Nanobody variants against a Eubacteriales nucleotidyltransferase domain-containing protein

The starting design is a nanobody that sets all three CDR loops against a nucleotidyltransferase domain-containing protein from Eubacteriales. Every structure and effect described here comes from a model that predicts and rates the interface, not from measurement.

Target sequence: MNDLKPALAQLAKDCGARKLVLFGSRARGDNRPRSDIDLAVFGMPEEHQTRFWCGMDDLPTLLKYDVVFVDDYTSPELLAEIDRDGVILYENQTR

Starting design: AVQLQASGGGFVQPGGSLRLSCAASGFRFSLHDMGWFRQAPGKEREFVSSIPSLPAGTNYADSVKGRFTISRDNSKNTVYLQMNSLRAEDTATYYCAKEDLGSGYGEFVYWGQGTQVTVSS

Predicted structure:
């Protein structure tokens, strides 16, 4: 997992994300070894989202990703989970 | 509930300094960008400064660059604004703001009560 974080951060940057946040059991530290990688992506242009998925699938892991591209329709319950547990992997420094 | 408590305002002569503080609660502070806005009577609210969640570049309005410094202390859930070389045009109510993660674009849409800064001779 920790060796994936720099690659995920670079991919999010290349695809134009504002933030990449790890959440769920892996962010809390109570995950099982094969638990999904729960990611919340903020501010990535829609035209880059397929590239982001493809890039993640090319990374050297057998773990599965559960990705939320956060928008105005993301449920309040999911936003609360992200807020409660989130750990920032990447943030765009130009604002 | 989200609370942002700005403090540290007051009366100061031109050229003087003040340090504003904003204590935050009700959300995961370290996950959110924080900012300062100000509003003078009869004017629209304007952006002053912002500081990202990760330690990196801060942002400033052109009118305050070189005079104001934003900082944060995640262990105290507090954001600061050091204001130096104050001018009469800096007179305003200053508001602390947090980004809204729900929008996806990180707009600063929530702020608490402000603290008054008055610069006059």
């Amino acid at each position: 997992m920790n060796d994936l974080k720099p690659a995920l951060a670079q991919l999010a940057k290349d695809c134009g994300a504002r933030k990449l946040v790890l959440f769920g059991s892996r962010a809390r530290g109570d995950n099982r070894p094969r638990s999904d990688i729960d990611l919340a992506v903020f501010g990535m242009p829609e035209e880059h989202q397929t590239r982001f998925w493809c890039g993640m699938d090319d990374l050297p892991t057998l773990l599965k990703y559960d990705v939320v591209f956060v928008d105005d329709y993301t449920s309040p319950e999911l936003l609360a989970e992200i807020d409660r547990d989130g750990v920032i992997l990447y943030e765009n420094q130009t604002r | 509930a989200v609370q942002l408590q700005a403090s540290g305002g007051g009366f100061v002569q031109p050229g003087g300094s003040l340090r504003l503080s904003c204590a935050a609660s009700g959300f995961r502070f370290s996950l959110h960008d924080m900012g300062w806005f100000r509003q003078a009577p009869g004017k629209e609210r304007e952006f002053v400064s912002s500081i990202p969640s990760l330690p990196a570049g801060t942002n400033y309005a052109d009118s305050v660059k070189g005079r104001f410094t934003i900082s944060r202390d995640n262990s105290k859930n507090t954001v600061y604004l050091q204001m130096n070389s104050l001018r009469a045009e800096d007179t305003a109510t200053y508001y602390c703001a947090k980004e809204d993660l729900g929008s996806g674009y990180g707009e600063f849409v929530y702020w608490g009560q402000g603290t008054q800064v008055t610069v006059s001779s």

Numbering runs sequentially along each chain. In CDR1, binder L31 rests among target V21, D83, G86 and I88. CDR2 lies along the target strand bearing E91, and CDR3 reaches target F42 and G43. Binder D33 and E99 face the target's basic patch of R18, K19 and R95. Each mutant is compared with the parent sequence, meaning the best design so far.

Q: Binder A56, in CDR2, leans on target Q93. What does A56→G do?

A: It is predicted to be helpful and is carried forward. G56 only grazes Q93, while binder E99 gains a salt bridge to target R95. Glycine's flexibility may let the loop settle more comfortably.

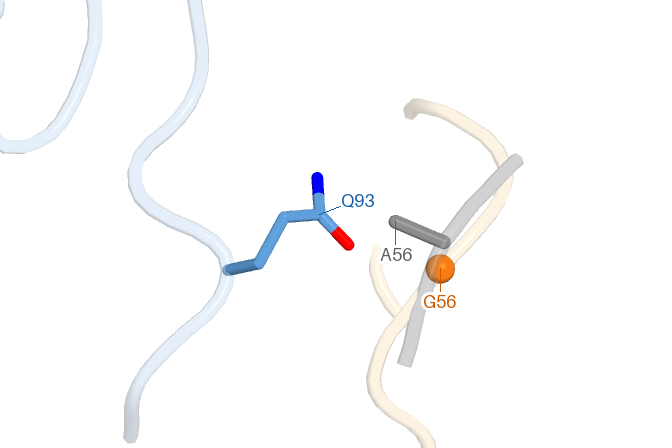
A56→G beside target Q93, with the old side chain gray, the new one orange and target residues blue. Only one of the repeated predictions is pictured each time, with dashes for its possible hydrogen bonds; the text follows the consensus of the predictions, so the two can differ.

Q: The backbone of binder G106, in CDR3, hydrogen-bonds to target R95. How does G106→D fare?

A: This mutant is predicted to bind far worse and is dropped. The model cannot place it reliably. Although aspartate could pair with arginine, the loop may need glycine's small size or backbone freedom.

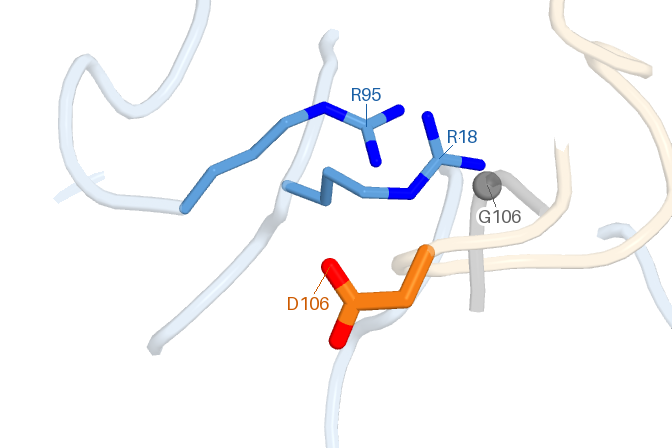
G106→D laid onto the parent's pose, with target R18 and R95.

Q: Binder F108, in CDR3, lies against target R95. What follows from F108→L?

A: The edit is predicted to be harmless, with no clear gain, so the parent sequence stays. L108 makes no lasting target contact. Binder E99 and G106 lose their bonds to R95, while the G104 backbone gains one to target R18. The aromatic ring appears dispensable.

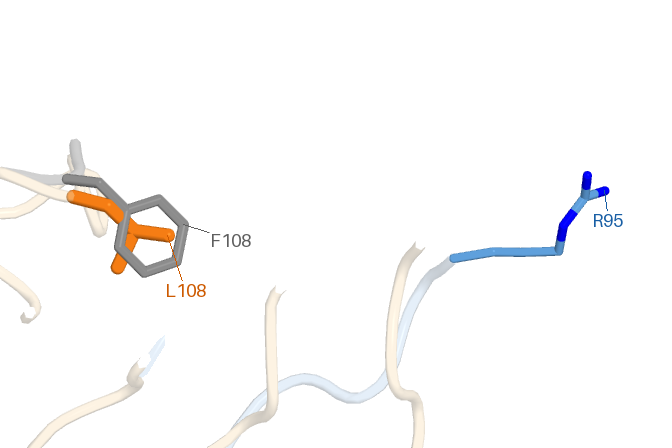
F108→L with target R95.

Q: Binder E99, in CDR3, forms salt bridges with target R18, K19 and R95. What is the effect of E99→N?

A: It is predicted to be harmful and is not kept. The binder shifts, its R28 and S30 form new bonds to target D83, and N99 merely brushes target D72. A shorter, neutral side chain probably cannot hold the basic patch.

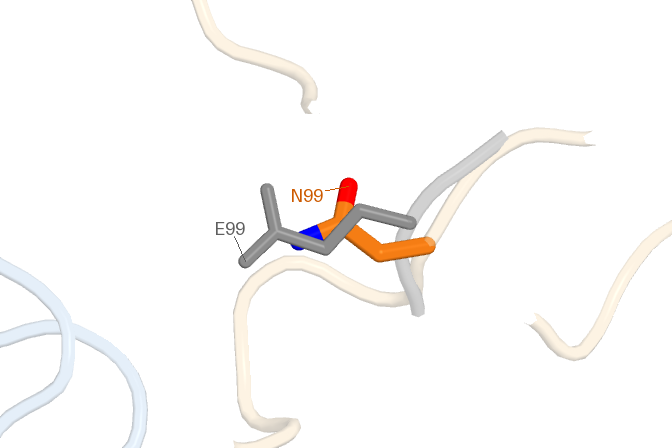
E99→N with the old binder laid onto the new pose and no target residue near enough to draw.

Q: Binder P52, in CDR2, just reaches target E91 and Q93. What happens with P52→T?

A: The mutant is predicted to bind better and becomes the parent sequence. T52 fits against both residues and hydrogen-bonds to Q93. Binder G104 gains a backbone bond to target R18, though E99 loses its bridge to target R95. Threonine can donate hydrogen bonds where proline cannot, which likely suits this polar surface.

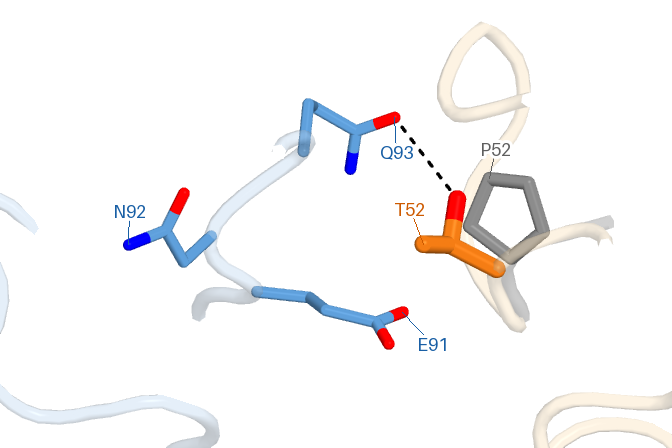
P52→T with target E91, N92 and Q93.

Q: Binder L31 nestles among target V21, D83, G86, V87 and I88, its backbone bonded to target K19. How does L31→I compare?

A: Predicted binding is far worse, so leucine stays. The binder adopts a different pose, with I31 against target V70, D71 and L79. Isoleucine is similarly hydrophobic but branches nearer the backbone, suggesting that shape matters here.

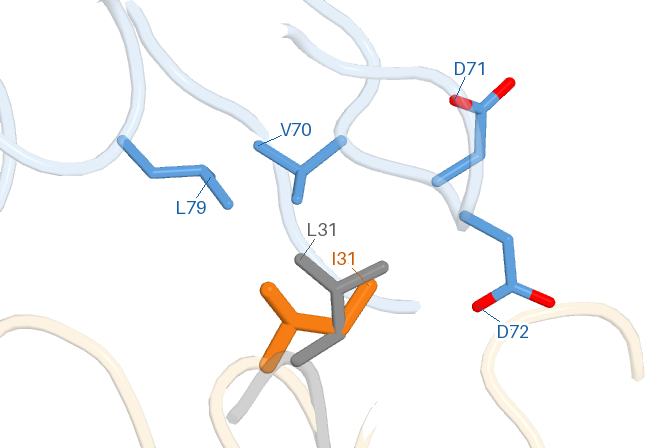
L31→I with target V70, D71, D72 and L79, the old binder laid onto the new pose.

Q: Binder L31 covers the patch around target V21 and I88, and binder T52 contacts target E91 and Q93. What does L31→P/T52→S do?

A: The pair is predicted to be very harmful and is discarded. No dependable pose emerges. Proline constrains the backbone and serine lacks threonine's methyl group, so either edit could contribute.

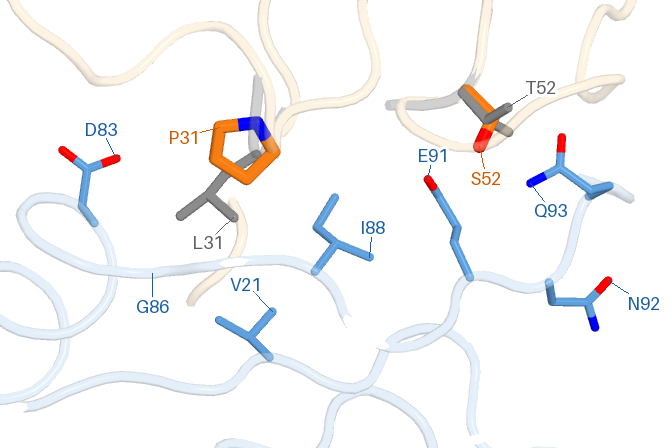
L31→P/T52→S laid onto the parent's pose, near target V21, D83, I88, E91 and Q93.

Q: Binder L54, in CDR2, touches target I88 and E91, and binder L101, in CDR3, touches target F42. What about L54→I/L101→I?

A: Together they are predicted to be harmless, and the parent sequence is unchanged. Both isoleucines keep those contacts, and the I54 backbone bonds to target Q93 as well as E91. These sites seem to tolerate a different hydrophobic shape.

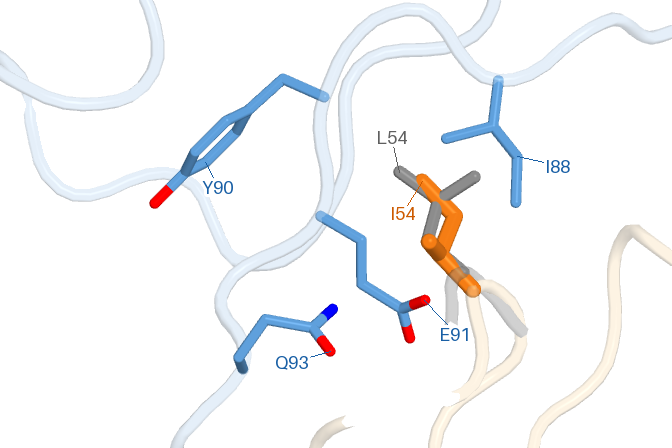
L54→I with target I88, Y90, E91 and Q93.

Q: Binder D33 pairs with target K19 and R95 but sits near the like-charged E91, while binder E99 pairs with target R18 and K19. How does D33→K/E99→D fare?

A: It is predicted to bind far worse and is set aside. Its placement is uncertain. Lysine may be repelled by the basic patch, and aspartate may fall short of it, but the effects cannot be separated.

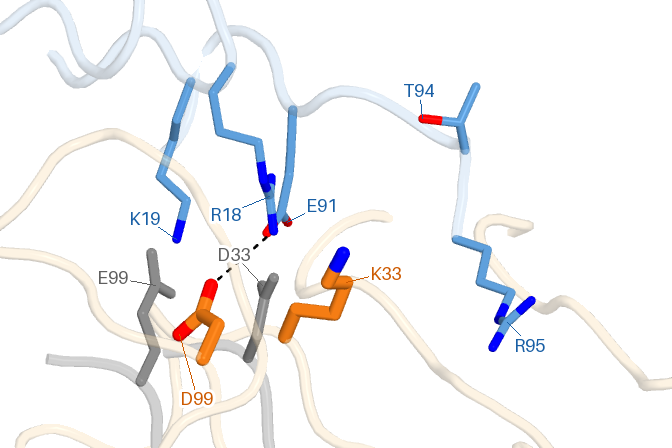
D33→K/E99→D with target R18, K19, E91, T94 and R95.

Q: Binder L31 sits by target V21 and I88, while binder P55, in CDR2, skims target Q93. What comes of L31→H/P55→F?

A: The prediction is for far worse binding, and neither edit is kept. In a different pose, H31 meets target D72, T74 and L79, while F55 occupies leucine's former patch. That surface may prefer phenylalanine to the more polar histidine, though neither edit is tested alone.

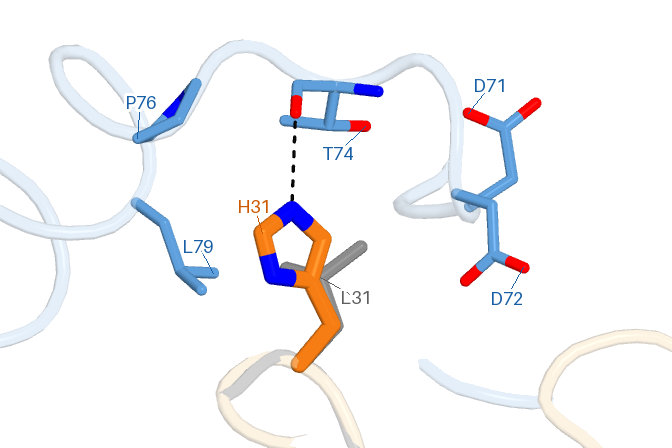
L31→H near target D72, T74 and L79, the old binder laid onto the new pose.

Q: Binder S53, in CDR2, hydrogen-bonds to target K19 and, through its backbone, to target E91. What does S53→Y do?

A: It is predicted to be very harmful, so serine remains. The model finds no convincing arrangement. Tyrosine is probably too bulky for a spot where the loop runs so close to the target.

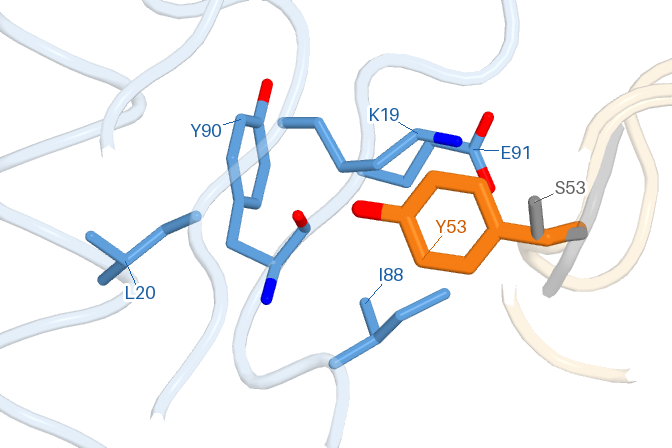
S53→Y laid onto the parent's pose, with target K19, L20, I88, Y90 and E91.

Q: Binder P55 has slight contact with target Q93, and binder F108 rests on target R95. How does P55→G/F108→L compare?

A: This mutant is predicted to bind better, and both edits enter the parent sequence. G55 hardly meets target E91, and L108 has no stable partner. Elsewhere, binder R28 gains packing on target G86, L31 trades target V87 for I82, D33 gains a bridge to target R18, and G57 loses a backbone bond to target Q93. Since F108→L alone is neutral in an earlier parent, P55→G is the likelier contributor, perhaps by relaxing CDR2.

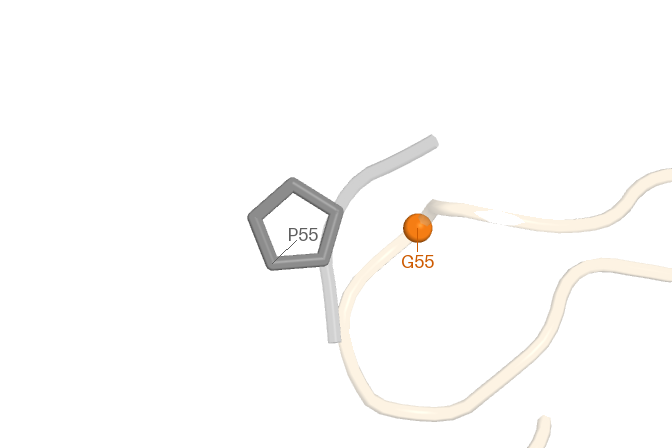
P55→G, with no target residue near enough to draw.

Q: Binder H32, in CDR1, hydrogen-bonds to target D83. What is the effect of H32→Y?

A: Predicted binding is about the same, and histidine is retained. Y32 keeps the bond and adds packing against D83, while binder L101 loses its D83 contact and S53 loses a bond to target E91. Gains and losses may cancel.

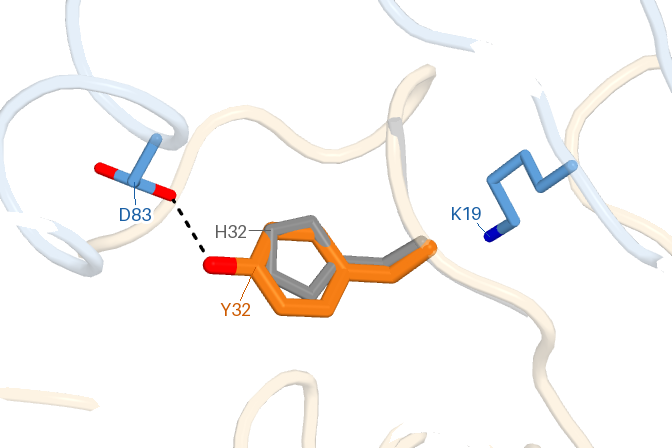
H32→Y with target K19 and D83.

Q: In CDR2, binder G57 grazes target Q93 and binder N59 lies against target R95. What happens with G57→Y/N59→W?

A: The pair is predicted to be harmful and is dropped. Y57 contacts target N92 and Q93, and W59 contacts Q93 and R95. Binder G56 gains a backbone bond to target E91 as S53 loses a bond to it. The contacts do not clearly explain the decline.

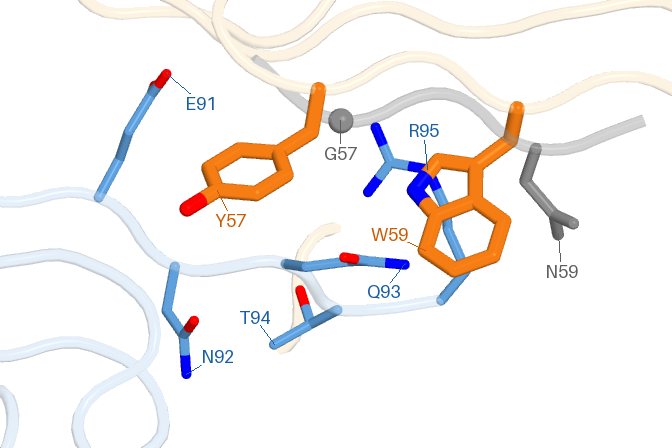
G57→Y/N59→W with target E91, N92, Q93, T94 and R95.

Q: Binder T58, in CDR2, brushes target R95, and the backbone of binder G104, in CDR3, bonds to target R18 and G43. How does T58→I/G104→S fare?

A: It is predicted to bind worse, so the parent sequence stands. I58 has no consistent contact, and S104 loses glycine's bonds. Binder D33, S53 and N59 also lose contacts. Serine may disturb the close backbone approach, although T58→I could share the blame.

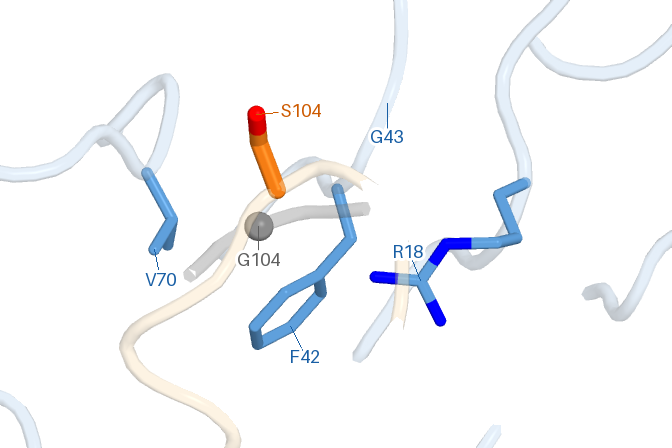
G104→S with target R18, F42, G43 and V70.

Q: Binder T52 now hydrogen-bonds to target E91, and binder G102, in CDR3, lightly meets target V70, D71, D72 and L79. What does T52→L/G102→V do?

A: The combination is predicted to be very harmful and is rejected. L52 touches target E91, Q93 and R95 without a hydrogen bond, and V102 touches L79. Binder L31, N59 and L101 each lose some packing. Added bulk at either site may push the loops out of place.

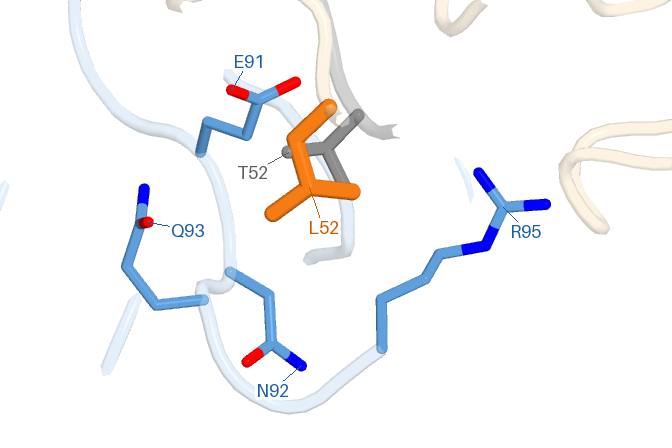
T52→L with target E91, N92, Q93 and R95.

The best design overall carries P52→T/P55→G/A56→G/F108→L. It is predicted to bind far better than the start, with a confidently modelled interface.

Final design: AVQLQASGGGFVQPGGSLRLSCAASGFRFSLHDMGWFRQAPGKEREFVSSITSLGGGTNYADSVKGRFTISRDNSKNTVYLQMNSLRAEDTATYYCAKEDLGSGYGELVYWGQGTQVTVSS

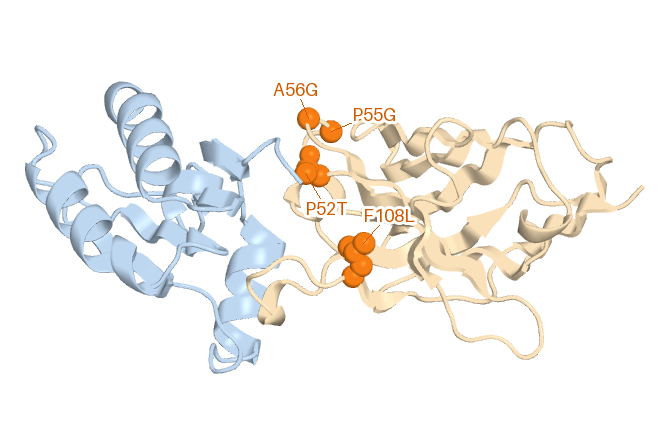
The final complex, with the target pale blue, the binder pale orange and side chains that differ from the start as orange spheres.

For this target, the predictions favor leucine at binder position 31, against target V21, I82 and I88, and acidic D33 and E99 facing target R18 and K19. In CDR2 they favor small hydroxyl side chains at 52 and 53, bonding to target E91, with flexible glycines at 55 and 56. Leucine or isoleucine serves at binder 54 and 101, histidine or tyrosine at 32, and position 108 needs no aromatic ring.

The predictions disfavor isoleucine at binder 31, asparagine at 99, tyrosine at 53 and aspartate at 106. On the weaker evidence of paired edits, they also argue against positive charge at 33, large aromatics at 57 and 59, and added bulk at 52, 102 and 104.